Engineer: How does a binder cover a sheet where acidic and basic side chains sit among exposed aromatic rings, without pressing like charges together? The target is a pentapeptide repeat-containing protein from Oscillatoriales.

Target: MDAEELLKRYASGERDFSGINLRRVHLEGSNLNGINLSGTELYDARLKNVNLSGANLSGADMNSSTLEQVQLNNANLSKANLCYTTTKDSSLKRVNLEGAMLAEAGMFTVDLEGANLKKVILDEAGFSDCNLRDAIFDDHNWWRRCYVKNTIMPGGTPLTNEIED

Starting minibinder: MRSLPVYFFLRDENGSRKRRRAPADESEIPAKVLAVARELLPDVSLDSLLSSDDIRDFRYADPNGRRLLVKVVRDGDDVFIRAFPER

A model of the two together, with the target as the first chain:
């Protein structure tokens, strides 16, 4: 399914697009709030200025995708594959990322306040200029395997773990 | 003096992840960004790296058939260069 067809069906009132193939889709300036994209194939997708608030993206394969100016507040990304993603200038407040794969994901200027990050895989993930206030992790040393710069940690204290040479 | 730090996530010959910050002299920053990018993208131009877009993707296949997705991210005063295997 291409972007034009997706947007047309969503505008007609359809909300269940679970399991569809959206590999390398480009979406810009769209409102898809509350859409069901669970289990979708979103490999190498590019989303810019898209509203996905309250969307269901559980189990989606978003490997290598780019998300810029995306609204994902209250979205479900549990068990999603977000490895190698780039997320910038985006809001993920209270997002459910439980069990998601974030290995080598990069987040730049992202609001993750209150996000559920239990059971995430974070090896070599990066957080720059992010807000993780009240985010929930089940490993209190999670940040030691990550790149962290100018980021508000779950307890509200800023951290940079970069070593300057 | 202002600086535009450049960070990249490459692996060394032992598989260890590297994080580097470019020198602080602003006059050197475009040359430093280009030099770092050319470790992975030998023919890349500075204009393509520093376009008005905040996120740029480059796809590279070296002579040995290794395929990489290289993402250049501008976030405020920072430039991040990240490289991943392409699936």
């Amino acid at each position: 399914m291409d972007a034009e067809e997706l947007l047309k069906r969503y505008a007609s009132g359809e909300r269940d697009f679970s399991g569809i193939n959206l590999r390398r889709v480009h979406l810009e300036g769209s409102n898809l709030n509350g859409i069901n994209l669970s289990g979708t194939e979103l490999y190498d997708a590019r989303l810019k200025n898209v509203n996905l608030s309250g969307a269901n993206l559980s189990g989606a394969d978003m490997n290598s995708s780019t998300l810029e100016q995306v609204q994902l507040n209250n979205a479900n990304l549990s068990k999603a594959n977000l490895c190698y993603t780039t997320t910038k200038d985006s809001s993920l407040k209270r997002v459910n990322l439980e069990g998601a794969m974030l290995a080598e994901a990069g987040m730049f200027t992202v609001d993750l306040e209150g996000a559920n990050l239990k059971k995430v895989i974070l090896d070599e993930a990066g957080f720059s200029d992010c807000n993780l206030r009240d985010a929930i992790f089940d490993d209190h040393n999670w940040w030691r395997r990550c790149y962290v710069k100018n980021t508000i940690m779950p307890g509200g204290t800023p951290l940079t773990n970069e070593i300057e040479d | 003096m202002r600086s535009l730090p450049v960070y990249f996530f490459l692996r060394d010959e032992n598989g260890s992840r590297k994080r580097r910050r470019a020198p602080a002299d602003e006059s050197e920053i475009p040359a430093k960004v280009l030099a770092v990018a050319r470790e992975l993208l030998p023919d890349v131009s500075l204009d393509s790296l520093l376009s008005s877009d905040d996120i740029r993707d480059f796809r590279y296949a070296d002579p040995n058939g290794r395929r990489l997705l290289v993402k250049v991210v501008r976030d405020g005063d920072d430039v991040f260069i990240r490289a991943f295997p392409e699936r």

Analyst: Each patch needs its own chemical match. All the structures and outcomes here are computed predictions, with no measurement behind them.

Engineer: What does the first trial, Y7Q in the binder's strand 1, do?

Analyst: It gives a predicted loss. Glutamine still touches target Y147 but gives up tyrosine's packing and hydrogen bond with target E162, so the longer ring may bridge this edge better.

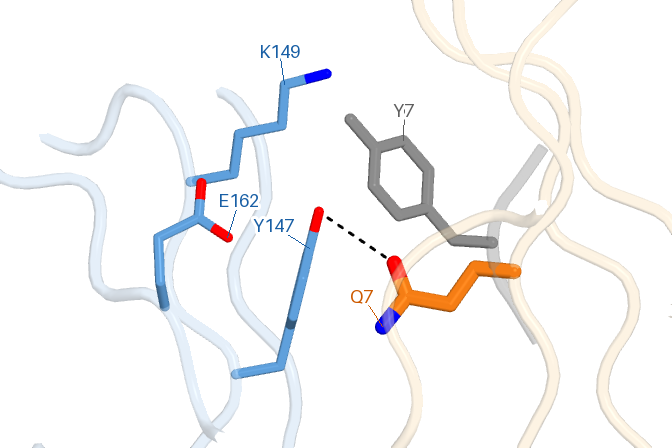
Y7Q near target Y147, K149 and E162, with the old side chain gray, the new one orange and target residues blue. These views use one predicted model apiece and draw its polar contacts as dashes; a bond that most other predictions lack is treated as absent in the text.

Engineer: What about V73Y in strand 5 with F84L in strand 6?

Analyst: The predicted loss is large. Valine lay against target K88 and F108, and phenylalanine against target Y84. The variant has no reliable modelled placement, so crowding by tyrosine and lost ring packing are only guesses.

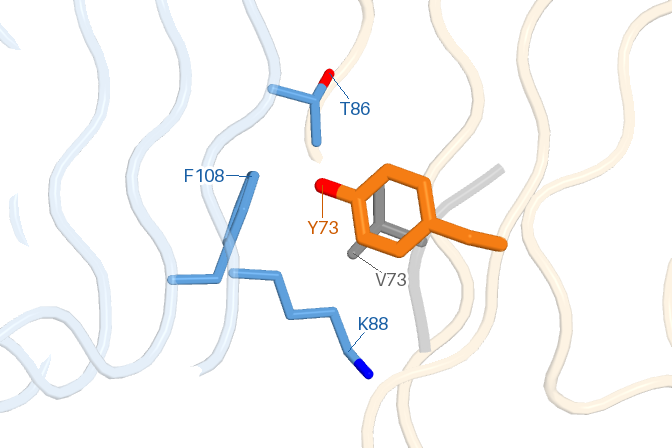
V73Y near target T86, K88 and F108.

Engineer: And R21S, in strand 2?

Analyst: The prediction is essentially unchanged. A salt bridge to target E164 gives way to a backbone hydrogen bond with target D165, suggesting that the bridge is dispensable.

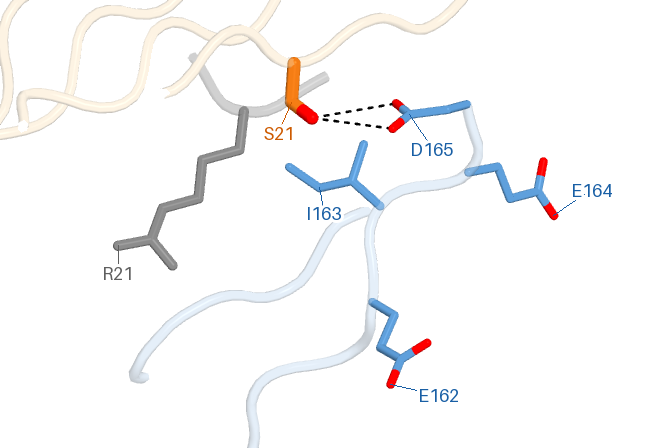
R21S beside target E162, I163, E164 and D165.

Engineer: Next come Y7H, R19E, L69F and R82N, in strands 1, 2, 5 and 6.

Analyst: They come out behind in the prediction. Histidine only grazes target Y147, and the short asparagine loses arginine's hydrogen bonds to target T86 and the backbone of T85 and E104. Glutamate trades a bond to the target's C146 backbone for contact with Y147, while phenylalanine settles against target Y43, D44 and S64. No single substitution can be blamed.

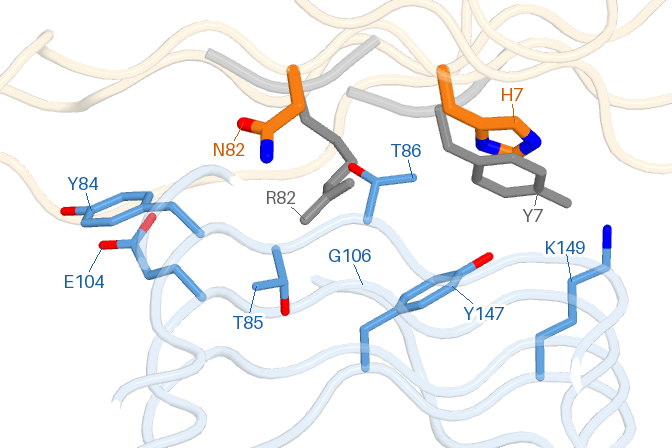
R82N and Y7H with target Y84, T85, T86, E104, Y147 and K149.

Engineer: How do R21K and, in strand 5, D75N fare?

Analyst: They bring a predicted gain and become the running best. Lysine moves the salt bridge from target E164 to E162. Aspartate paired with target K88 but sat near the acidic D89 and D129. Neutral asparagine keeps the target's F108 and T109 contacts and hydrogen bonds to D129. Relieved repulsion is plausible, though neither substitution is tested alone.

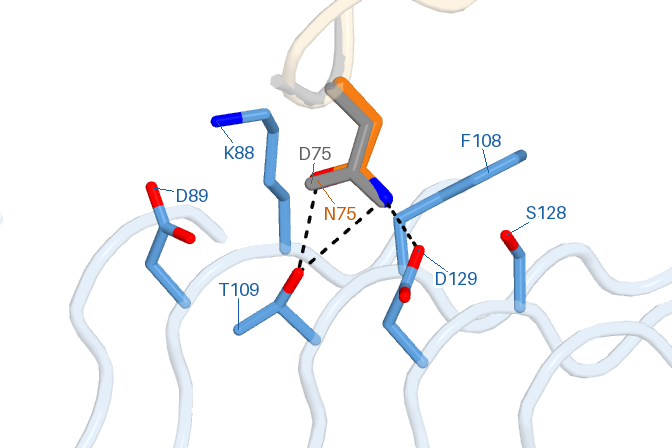
D75N among target K88, D89, F108, T109 and D129.

Engineer: What happens with F84H?

Analyst: It comes out about level in the prediction and is not kept. Histidine stays against target Y84 and adds a hydrogen bond to target S64, so either ring seems acceptable.

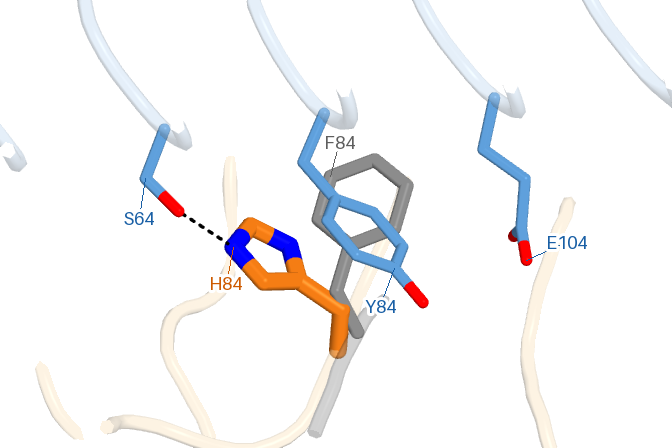
F84H near target S64, Y84 and E104.

Engineer: And Y7R, R82L and F84Q, with N14E in a loop?

Analyst: This set falls behind in the prediction. The new arginine puts positive charge beside target K149, and leucine exchanges the hydrogen bonds at binder position 82 for packing on target F108. Either could cost. Glutamine keeps target Y84 and bonds to S64, while binder position 14 has no lasting contact before or after.

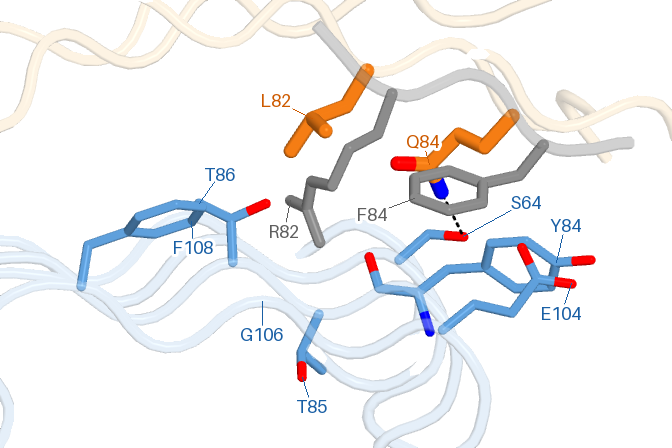
R82L and F84Q with target S64, Y84, T86, E104 and F108.

Engineer: What of R17N in strand 2, N75I, and F80I and R82T in strand 6?

Analyst: A large predicted loss follows. The old residues supplied a salt bridge to target E124, hydrogen bonds to its T86, T109 and D129, and ring packing on its F108 and Y147. The complex is too uncertain to show what the replacements do.

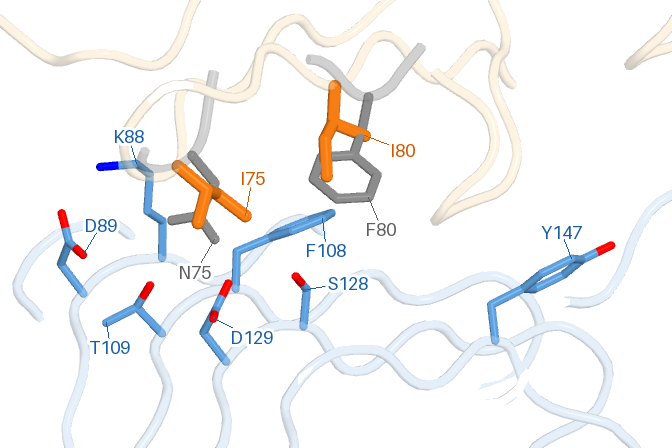
N75I and F80I near target K88, F108, T109, D129 and Y147.

Engineer: How about L50D, in strand 3?

Analyst: The predicted gain is large, making this the running best. Leucine had no stable contact, whereas aspartate rests against target R46. Binder S52 also gains a hydrogen bond to target E68, and binder D53 a salt bridge to target K48. An acid near this basic patch may help seat the whole edge.

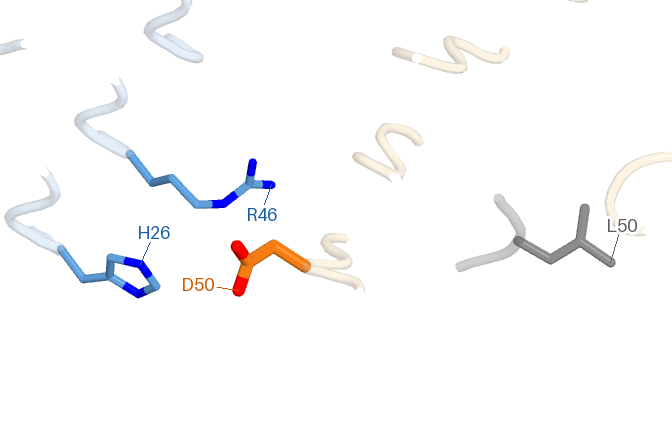
L50D near target H26 and R46, with the old binder laid onto the new pose.

Engineer: What do Y7R and F84H do on that background?

Analyst: They come out far behind in the prediction. Histidine keeps target Y84, but arginine replaces packing on target K149 with a like-charge approach. The contacts just gained by binder D50, S52 and D53 also vanish. Since F84H was neutral earlier, Y7R is the likelier cause.

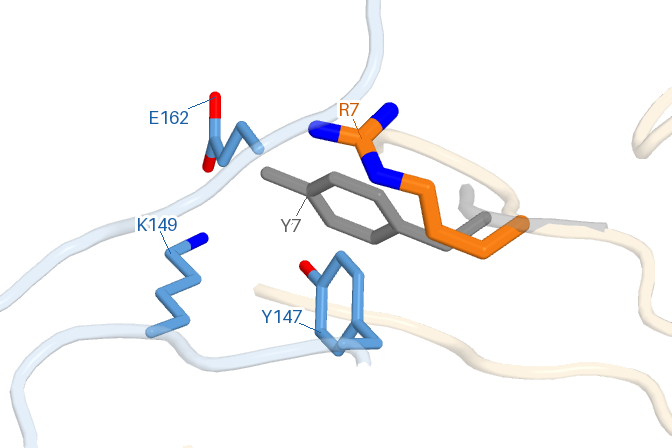
Y7R beside target Y147, K149 and E162.

Engineer: And F80G with E86I, in the binder's last loop?

Analyst: The prediction shows a large loss. Glycine removes the ring that covered target F108, S128 and Y147, probably leaving a gap. Isoleucine sheds both a salt bridge to target R24 and an unfavorable approach to target D44, so the effects cannot be separated.

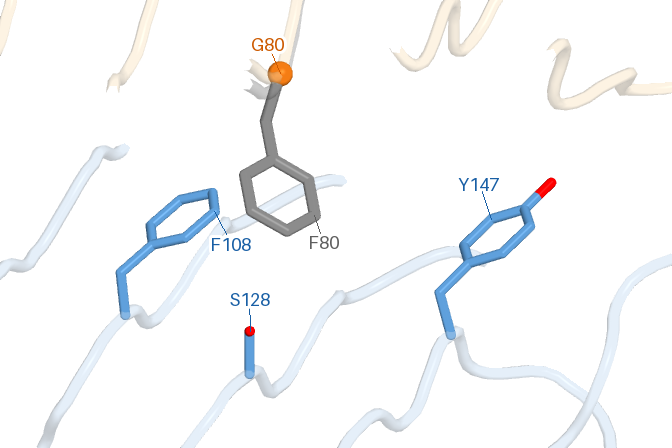
F80G with target F108, S128 and Y147.

Engineer: Next are R17A, K21F, N75I and, in strand 4, D57Y.

Analyst: Together they land far behind in the prediction. Alanine loses the salt bridge to target E124, phenylalanine those to target E162 and D165, and tyrosine the one to target R46. Isoleucine still packs but cannot hydrogen bond to target T109 or D129. Nonpolar contact seems a poor exchange for so many polar partners.

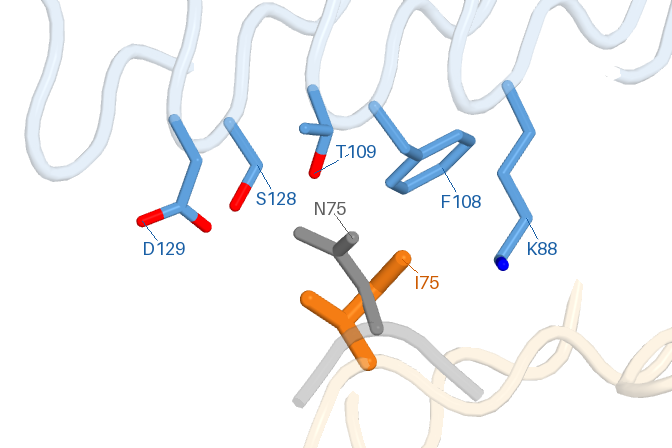
N75I among target K88, F108, T109 and D129.

Engineer: What about S52T in a loop, R59H in strand 4, F84H and E86I?

Analyst: They come out ahead in the prediction, and all enter the running best. Threonine keeps the hydrogen bond to target E68 and adds packing on it and K48. H59 hydrogen bonds to target D44, replacing arginine's salt bridge without its charge near target R24 and R46. H84 bonds to target S64, and isoleucine removes an acid beside D44 at the cost of the R24 bridge. Less charge conflict may help, but the credit belongs to the set.

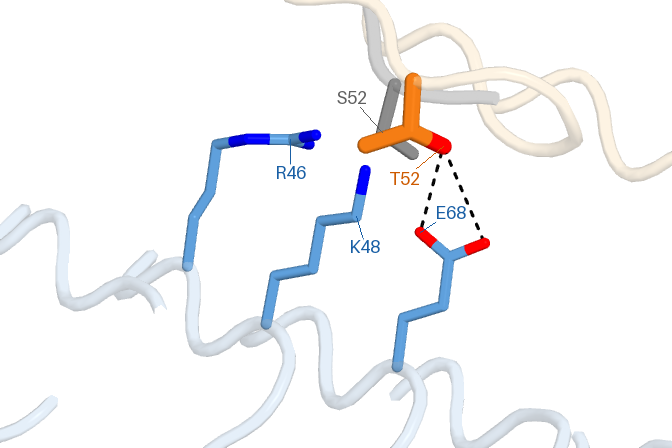
S52T beside target R46, K48 and E68.

Engineer: And Y7K, R19I, I86L and, in strand 3, S51D?

Analyst: The result is a predicted loss. Lysine pairs with target E162 but replaces a hydrogen bond to target K149 with likely repulsion. Isoleucine trades the salt bridge to target E124 for packing on its Y147 and I163. Leucine leans on target Y43, and binder position 51 still has no steady partner.

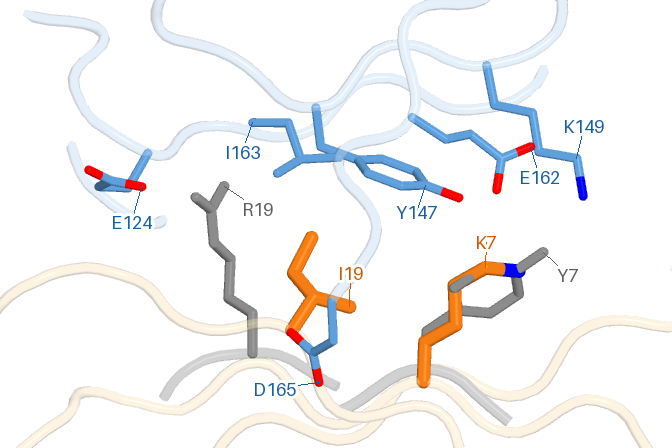
Y7K and R19I with target E124, Y147, K149, E162 and I163.

Engineer: How do D57T, R82L, H84N and, in strand 5, K71R compare?

Analyst: They fall far behind in the prediction. Threonine loses the salt bridge to target R46, leucine again forfeits arginine's hydrogen bonds, and asparagine drops the bond to target S64. R71 reaches target D44 but loses lysine's hydrogen bond to T66. The new salt bridge apparently cannot offset the rest.

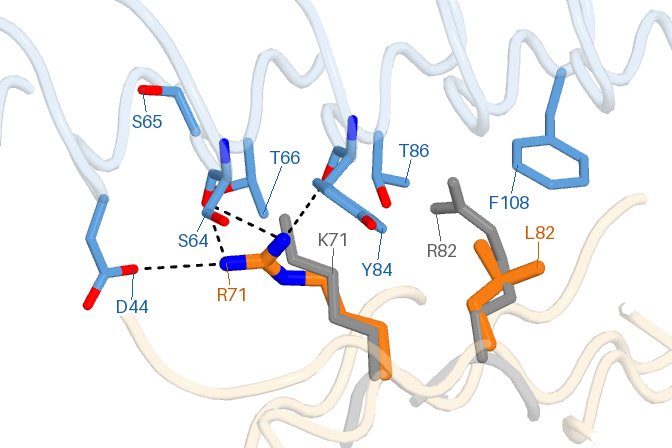
K71R and R82L with target D44, S64, T66, Y84, T86 and F108.

Engineer: What about D54Q, in a loop, with F80Y?

Analyst: That pair gives a large predicted loss. Glutamine removes a charge near target E68 and D89, but also the salt bridge to target K88. Tyrosine bonds to target S128 and leaves Y147. Either lost contact could matter, so neutralizing an acid among acids is no guarantee.

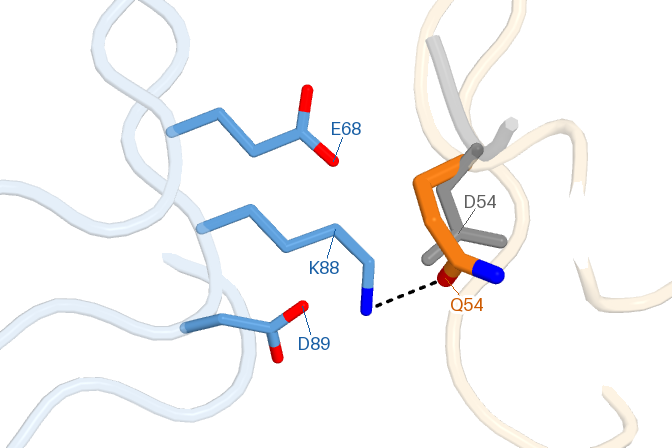
D54Q near target E68, K88 and D89.

Engineer: Which design is best overall, and what does this target want?

Analyst: The best carries R21K, L50D, S52T, R59H, D75N, F84H and E86I. It is far ahead of the start in the prediction, with a confidently modelled interface.

Final design: MRSLPVYFFLRDENGSRKRRKAPADESEIPAKVLAVARELLPDVSLDSLDSTDDIRDFHYADPNGRRLLVKVVRNGDDVFIRAHPIR

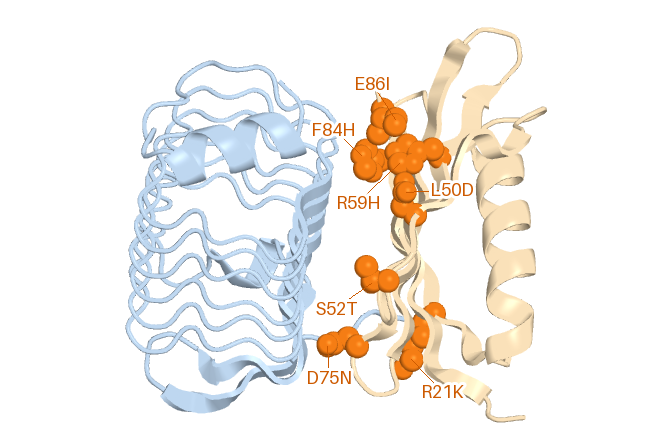
The final complex, with the target pale blue, the binder pale orange and side chains that differ from the start as orange spheres.

Analyst: The predictions favor an acid at binder position 50 beside target R46, the clearest single gain, and tyrosine at binder position 7 near target K149. The other preferences rest mostly on combined substitutions. Binder V73 and F80 cover target F108, with F80 also reaching Y147, and either phenylalanine or histidine at binder position 84 suits target Y84.

Around them, the predictions favor binder D54 and D57 opposite target K88 and R46, and binder R17 and R19 opposite the target's E104 and E124 patch. Hydrogen bonds come from binder T52, K71, the long R82 and the neutral N75, which sits beside target D129. They disfavor positive charge next to target K149, replacing binder F80, and trading paired polar side chains for nonpolar ones.